Engineer: Let's start with the two sequences. What is the target, and what is the binder?

Analyst: The target is a regulatory protein from Gammaproteobacteria, possibly one domain of it. The binder is a nanobody of 114 residues. Both are numbered sequentially along the chain, so the nanobody numbers follow no antibody scheme.

Target sequence: MNPVEFAVNAVGGQTAAAKICGKSAVAVWKWVQNGRLPRTEYTGKTKYSKLLAEHSNGRFTEKWLLQAANPDKELV

Starting nanobody sequence: QVQLVESGGGLVQVGGSLRLSCVVSGSVSYIALMGWYRQAPGKRREMVADIAANGDTEYAGSVKGRFTISRDNAKKTSYLQMNNVKPEDTGVYYCRLLDLYDYWGQGTQVTVSS

A model of the two together, with the target as the first chain:
């Protein structure tokens, strides 16, 4: 389970995450498959990570999700 | 490097109890989830229990009421208390850690004897 999948499950699944973020279920599905959030999260144009963290009941933080789901995250 | 070390496995009689431990070594930034999975011979690896950073827990239906997961964040350790064990609980138990990446331990054998 990748970090994006964890975050999406924590808010109630892909449909719930899509409603929270104002996006389609297909968009959220793509984030989960890729294990990444869109680059707009890192330019500041979108706040999906903040919205997801706010609905997670404290299971994760915005800061953690941004790090874990970064498209440019260095492989270790 | 991150390593997970399970301990506490072994032989246990039906109806007995066993406590598994998983210690995380190495550098981790934030442990979002700690969990336990198990795999019996010829079966798929299945989730047993998870515990999130906020203390929320989830259990497989087959172990609810019998197993308890806990975590000690200061020691970077998770525990699985297995009570009233059954023959179907036999298998290799794997510790799982989610931080920036998904990490797995090497597994510890639990064998329930009748």
């Amino acid at each position: 389970m990748n970090p994006v999948e964890f975050a999406v499950n924590a808010v109630g699944g892909q449909t719930a995450a899509a409603k929270i973020c104002g996006k389609s279920a297909v968009a959220v599905w793509k984030w989960v498959q890729n294990g990444r959030l869109p680059r707009t999260e890192y330019t500041g144009k979108t706040k999906y990570s903040k919205l997801l963290a706010e609905h997670s009941n404290g299971r994760f933080t915005e800061k953690w999700l941004l790090q874990a789901a970064n498209p440019d995250k260095e492989l270790v | 490097q991150v390593q997970l070390v399970e301990s506490g496995g072994g032989l246990v009689q039906v109806g007995g109890s066993l406590r598994l431990s998983c210690v995380v070594s190495g550098s981790v930034s934030y442990i979002a989830l700690m969990g336990w999975y198990r795999q019996a011979p010829g079966k798929r690896r299945e989730m047993v229990a998870d515990i999130a950073a906020n203390g929320d827990t989830e259990y497989a239906g087959s172990v609810k009421g019998r197993f308890t997961i806990s975590r000690d964040n200061a020691k970077k350790t998770s525990y699985l208390q297995m009570n009233n064990v059954k023959p179907e609980d036999t298998g290799v138990y794997y510790c799982r850690l989610l931080d920036l990446y998904d990490y797995w331990g090497q597994g510890t054998q639990v064998t329930v004897s009748s």

Engineer: What does the site on the target look like?

Analyst: It mixes helix and loop. The helices offer Pro3, Phe6, Trp64, Gln67 and Ala68, a largely nonpolar surface with two big aromatic rings. The loops add Met1, the stretch from Asn57 to Thr61, and the tail from Lys73 to Val76. Arg59 and Lys73 are positively charged, and Glu74 is negative. Every structure and every binding outcome we discuss is computed; nothing here is measured.

Engineer: And how does the starting nanobody sit there?

Analyst: The model doesn't settle on a dependable placement for it, so its contacts can't be listed with any assurance. It is the current lead until a mutant is predicted to do better.

Engineer: First, L33F in CDR1. How does this mutant fare against the target compared with the current lead?

Analyst: The swap trades one nonpolar side chain for a larger, aromatic one. What binder Leu33 touches is unclear in the starting model. The mutant is predicted to fare about equally, so the lead stays. Phe33 is modelled against target Met1 and Phe6, a reasonable match of nonpolar groups, but one that brings no predicted gain.

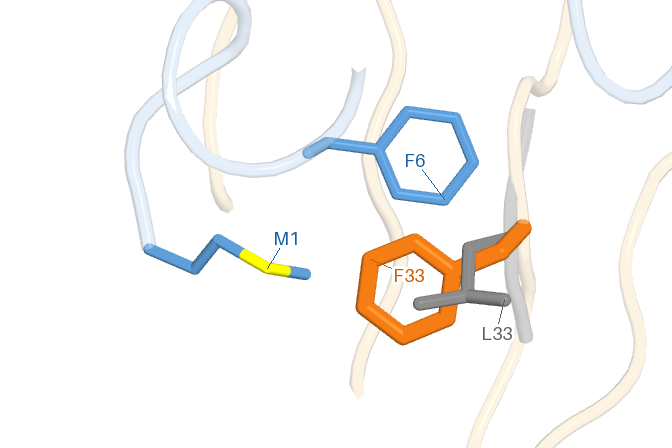
Close-up of L33F, with the old side chain in gray, the new one in orange and target residues Met1 and Phe6 in blue. In every panel, a dashed line is a polar contact in that particular model; only those that persist from model to model count as bonds in the text.

Engineer: Next is L98Y in CDR3. Is it an upgrade?

Analyst: Leucine gives way to a bulkier aromatic residue carrying a hydroxyl. The old contacts at 98 are again unresolved. No, it's a predicted downgrade, and the lead is unchanged. The new tyrosine has no reliable placement either, so the contacts don't explain the loss; the added size and polarity may be unwelcome.

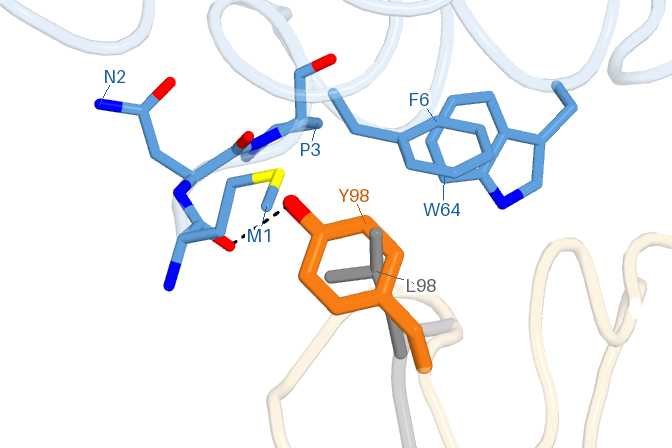
Close-up of L98Y, with target residues Met1, Asn2, Pro3, Phe6 and Trp64.

Engineer: Y30E puts a negative charge in CDR1. Is that mutant a stronger or weaker binder?

Analyst: It removes an aromatic ring as well as adding the charge, though the starting model can't say what Tyr30 touches. Neither: it is predicted to be about on par with the current lead, which we keep. Glu30 has no trustworthy contacts, so there is no structural account of why the change is tolerated.

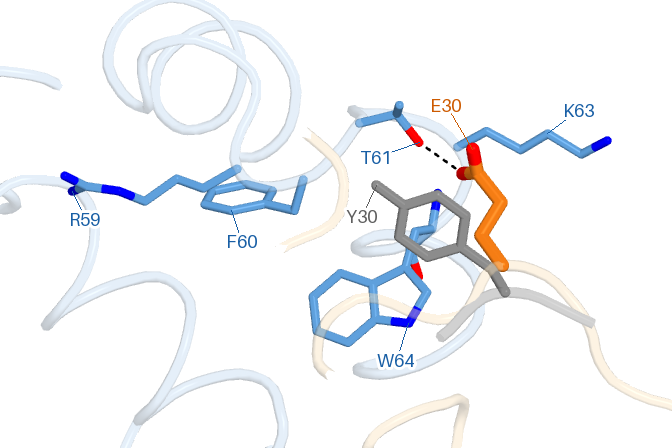
Close-up of Y30E, with target residues Arg59, Phe60, Thr61, Lys63 and Trp64.

Engineer: Back to CDR3 for L98S. How would it change the interaction?

Analyst: This swap shrinks the side chain and makes it polar, at a position whose starting contacts remain uncertain. It is expected to weaken binding, so the lead holds. Ser98 isn't placed confidently. The likely reason is the loss of nonpolar bulk, which serine can't replace.

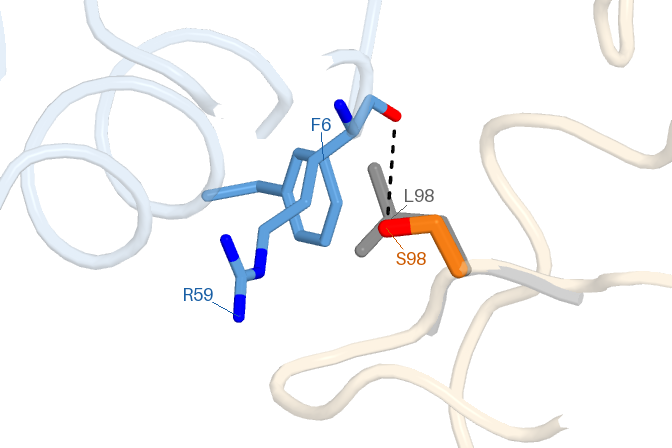
Close-up of L98S, with the old binder laid onto the new pose and target residues Phe6 and Arg59 drawn.

Engineer: In CDR2, D56S removes a negative charge. Which direction does binding move?

Analyst: The starting model gives no firm contact for Asp56. Nowhere: predicted binding stays flat, and the lead doesn't change. Ser56 is modelled with a hydrogen bond to target Arg59. A small polar group can plausibly serve next to that arginine even without a charge.

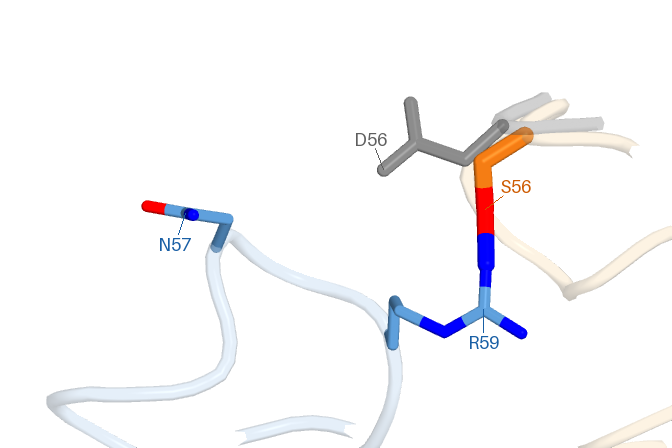
Close-up of D56S, with target residues Asn57 and Arg59.

Engineer: Y101L is in CDR3. How does it fare?

Analyst: It keeps a nonpolar side chain but gives up the aromatic ring and the hydroxyl. Tyr101 has no settled contacts in the starting model. The mutant is predicted to fare worse than the current lead, which stays. Leu101 isn't reliably placed, but the result suggests that greasiness alone doesn't replace tyrosine here.

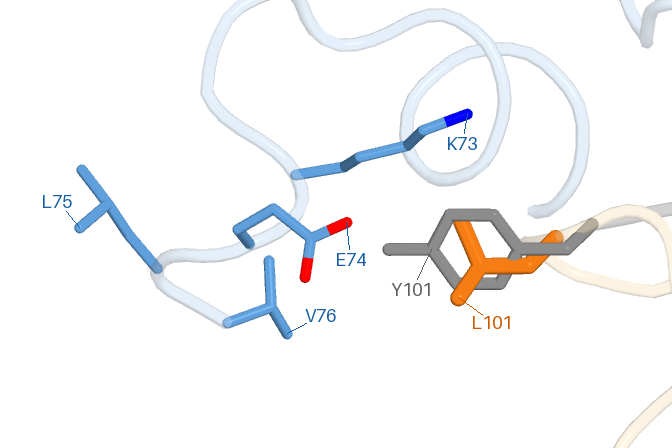
Close-up of Y101L, with target residues Lys73, Glu74, Leu75 and Val76.

Engineer: A53W is a big jump in size in CDR2. Is it an upgrade?

Analyst: A tiny side chain becomes the largest one available, and the old alanine's surroundings are undefined. No, the predictions call it a downgrade, and the lead is kept. Trp53 finds no dependable position. Its bulk may be hard to accommodate, though the contacts don't show that.

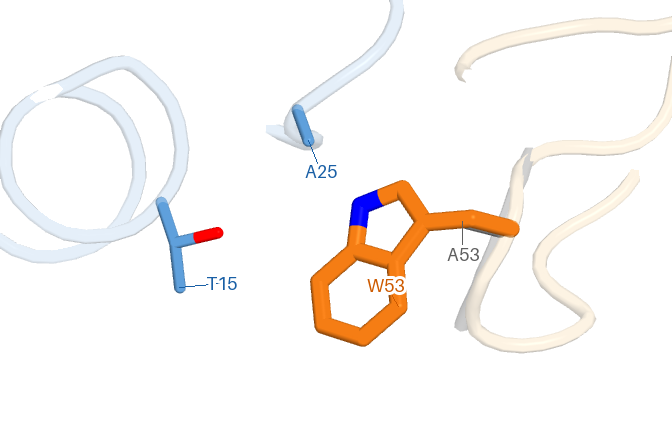
Close-up of A53W, with the old binder laid onto the new pose and target residues Thr15 and Ala25 drawn.

Engineer: Y30I returns to CDR1, this time with a nonpolar replacement. Stronger or weaker?

Analyst: As before, the starting model leaves the contacts of Tyr30 open. Weaker, by prediction, so the lead remains. Ile30 has no clear contacts. Losing the ring isn't a sufficient explanation, because Y30E loses it too and comes out level, so the cause stays open.

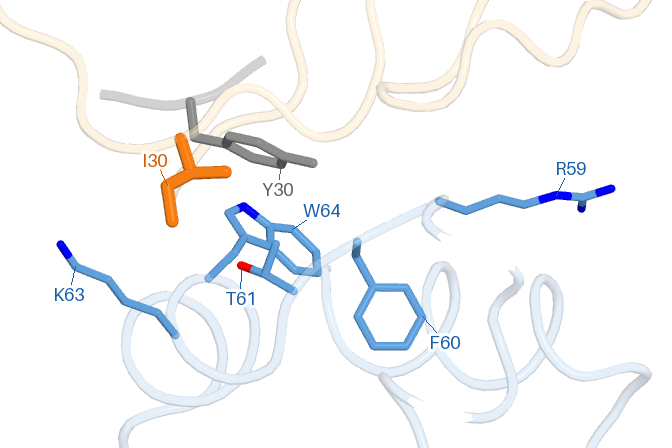
Close-up of Y30I, with target residues Arg59, Phe60, Thr61, Lys63 and Trp64.

Engineer: A52F sits in CDR2, right beside position 53. How would it change the interaction?

Analyst: It replaces a small alanine, whose contacts are unresolved, with a large aromatic side chain. It is predicted to strengthen binding by a wide margin, and the A52F mutant becomes the current lead. Phe52 now lies against target Phe6 and Arg59. The likely reason is its broad nonpolar surface, which alanine lacks.

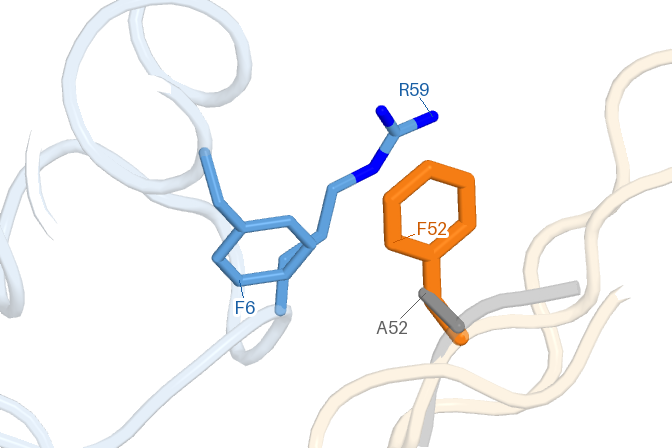
Close-up of A52F, with target residues Phe6 and Arg59.

Engineer: On top of A52F, then, A32G in CDR1. Which direction does binding move?

Analyst: With the new lead the contacts are readable: binder Ala32 sits against target Phe6 and Trp64. Glycine would remove its only side-chain carbon. Downward, and steeply, in the predictions, so the lead stays. Gly32 has no confident placement. Glycine has no side chain to offer those two rings, and its added flexibility may also hurt.

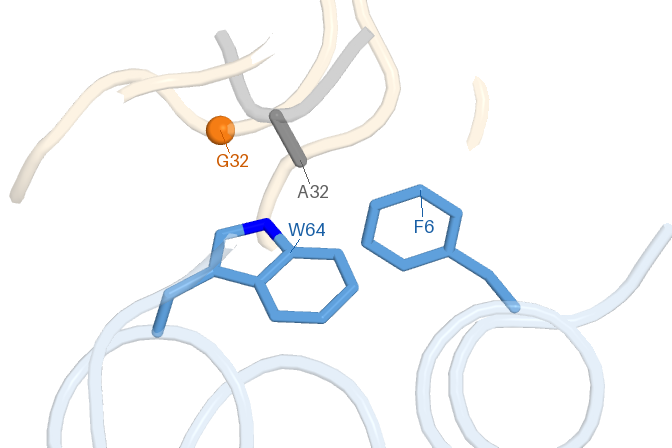
Close-up of A32G, with target residues Phe6 and Trp64.

Engineer: Same position, A32P. How does this one fare?

Analyst: Proline is also compact and nonpolar, but it is more rigid than the alanine now resting against Phe6 and Trp64. The mutant is predicted to fare better, and it becomes the current lead, carrying A52F and A32P. Pro32 meets the same two target residues, so the contact list doesn't explain the gain. A stiffer loop is one possible reason.

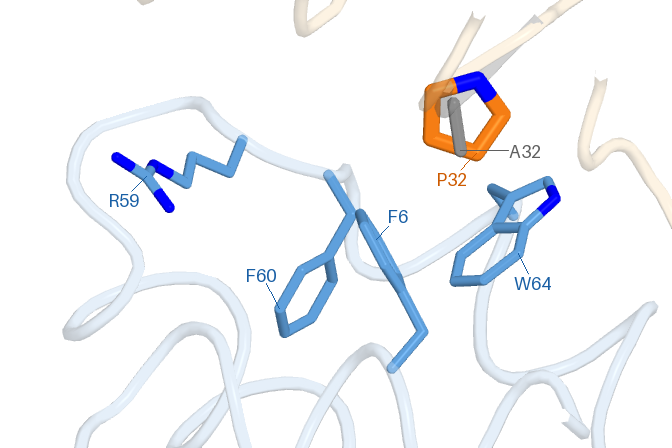
Close-up of A32P, with target residues Phe6, Arg59, Phe60 and Trp64.

Engineer: Y101T takes us back to CDR3. Is it an upgrade?

Analyst: In the current lead, Tyr101 lies along target Lys73. Threonine keeps a hydroxyl but loses the ring and much of the size. No, it's a predicted downgrade, and the lead stands. Thr101 makes no lasting contact with the target, probably because it is too small to cover what tyrosine covers.

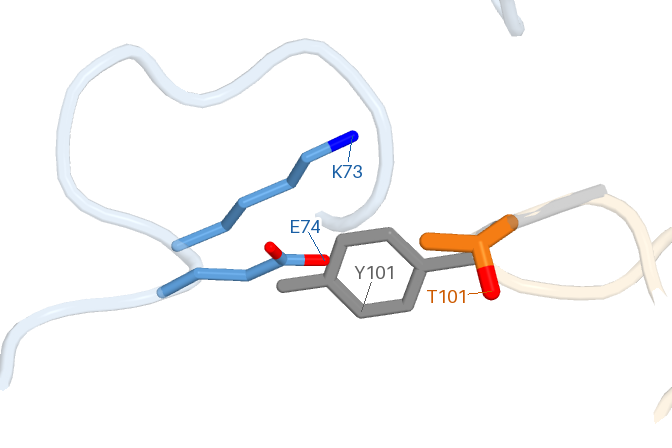
Close-up of Y101T, with target residues Lys73 and Glu74.

Engineer: D56E keeps the charge and lengthens the side chain. Stronger or weaker?

Analyst: Asp56 in CDR2 rests against target Arg59 and forms a salt bridge with it. Neither: the modelled binding is about on par, so the lead is unchanged. Glu56 keeps the salt bridge and adds a hydrogen bond to target Asn57. Retaining the negative charge opposite arginine probably accounts for the level result.

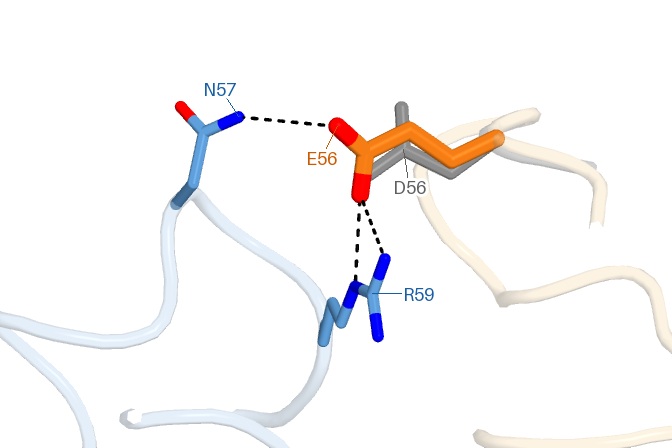
Close-up of D56E, with target residues Asn57 and Arg59.

Engineer: L98N makes position 98 polar again. How would it change the interaction?

Analyst: Leu98 is now seen nestling against target Phe6 and Trp64. Asparagine is similar in size but polar. It is predicted to weaken binding severely, and the lead stays. Asn98 holds no steady contact, and its neighbours suffer too: Asp99 loses its backbone hydrogen bond to Trp64, while Leu100 loses its packing on Gln67 and its backbone hydrogen bond to Lys73. A polar group is likely a poor partner for those aromatic rings.

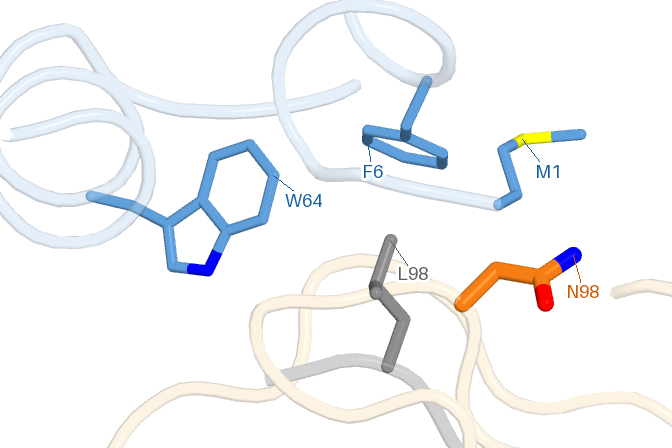
Close-up of L98N, with target residues Met1, Phe6 and Trp64.

Engineer: R96S is at the start of CDR3. Which direction does binding move?

Analyst: Arg96 makes only a marginal contact with target Met1, and serine would remove both its length and its positive charge. Downward again, and by a lot, according to the predictions, so the lead is kept. Ser96 has no steady contact. Losses also appear at a distance: Tyr30 comes away from Phe60, Glu58 loses its salt bridge with Arg59, and Leu98 comes away from Trp64. Such a slight direct contact can't explain the drop, so Arg96 may matter more for the binder's own shape.

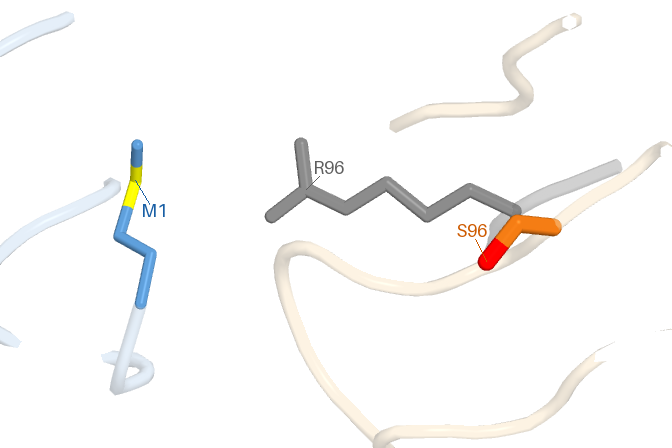
Close-up of R96S, with target residue Met1.

Engineer: P32I tries a larger nonpolar residue in CDR1. How does it fare?

Analyst: It replaces the proline that sits against Phe6 and Trp64 with a branched, bulkier side chain. The mutant is predicted to fare far worse than the current lead, which remains. Ile32 has no reliable placement. Being nonpolar is evidently not enough here; the extra bulk is a plausible culprit.

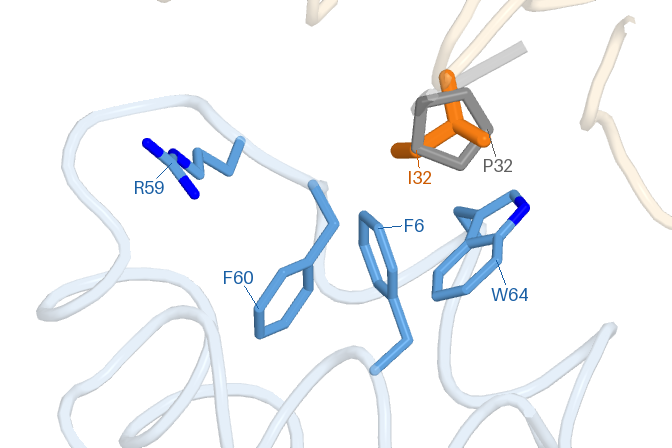
Close-up of P32I, with target residues Phe6, Arg59, Phe60 and Trp64.

Engineer: D102L, late in CDR3, trades a charge for a nonpolar side chain. Is it an upgrade?

Analyst: Asp102 makes a hydrogen bond to the backbone of target Met1, and leucine can't do that. Yes, it's a predicted upgrade, and the current lead now carries A52F, A32P and D102L. Leu102 rests on Met1 instead, and Leu98 gains contact with Pro3. Nonpolar against nonpolar probably suits this spot better than the lost hydrogen bond.

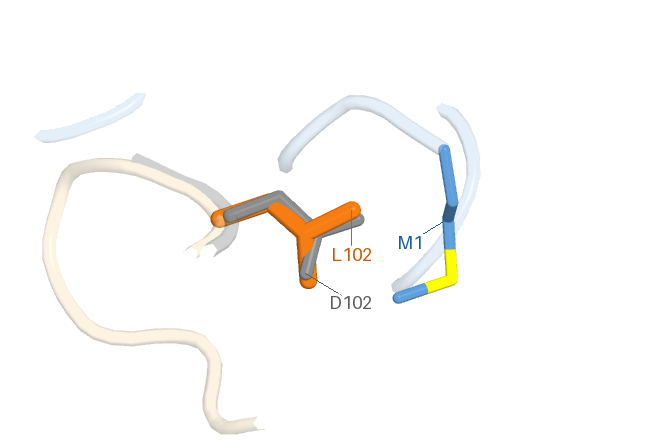
Close-up of D102L, with target residue Met1.

Engineer: P32G revisits position 32 in this newer lead. Stronger or weaker?

Analyst: Pro32 still sits against Phe6 and Trp64, and glycine would take that side chain away. Much weaker, by prediction, so the lead keeps its proline. Gly32 isn't placed with confidence. As with A32G, the missing side chain and a looser loop are the likely problems.

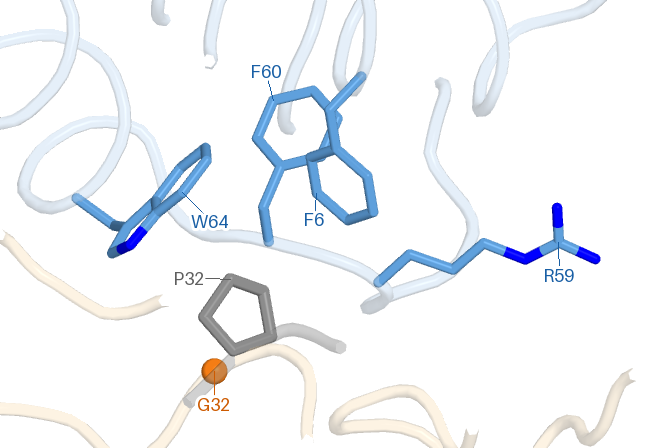
Close-up of P32G, with target residues Phe6, Arg59, Phe60 and Trp64.

Engineer: So which design finishes as the overall best?

Analyst: The one carrying A52F, A32P and D102L. It is predicted to bind far better than the starting nanobody, with moderate confidence in its modelled interface.

Final nanobody sequence: QVQLVESGGGLVQVGGSLRLSCVVSGSVSYIPLMGWYRQAPGKRREMVADIFANGDTEYAGSVKGRFTISRDNAKKTSYLQMNNVKPEDTGVYYCRLLDLYLYWGQGTQVTVSS

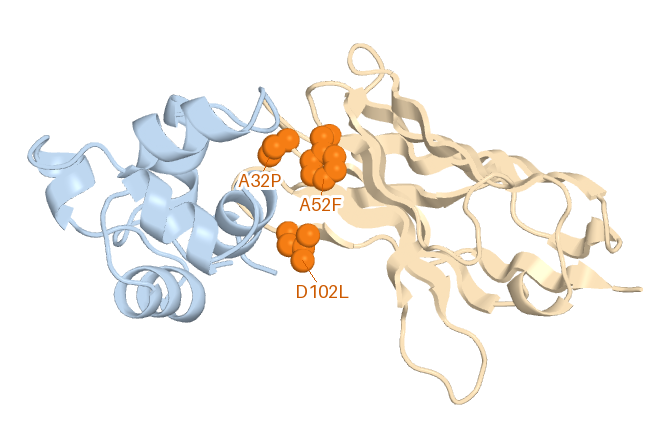
The whole final complex, with the target in pale blue, the binder in pale orange and the side chains that differ from the start as orange spheres.

Engineer: What does this target want from a binder?

Analyst: The predictions favor a nonpolar centre facing Phe6 and Trp64. Position 52 gains from a large aromatic, though phenylalanine is the only replacement tried. Position 32 wants something compact: proline is best, alanine is workable, and glycine and isoleucine are both poor. Position 98 favors leucine over tyrosine, serine or asparagine, and position 102 does better with leucine on Met1 than with aspartate.

Engineer: And around that centre?

Analyst: Tyr101 reaches the tail, Lys73 to Val76, and neither leucine nor threonine replaces it well. Near Arg59, Asp56 and Glu58 both form salt bridges. Position 56 accepts glutamate, and serine is also level, though that was judged on the poorly placed starting design. Position 30 tolerates glutamate but not isoleucine, for reasons that stay unclear.

Engineer: What should a designer avoid?

Analyst: Polar side chains at 98, glycine or added bulk at 32, tryptophan at 53, and the loss of Arg96, even though it hardly meets the target. Asn54, Asp99 and Leu100 also make modelled contacts, but no swap tests them, so their importance remains open.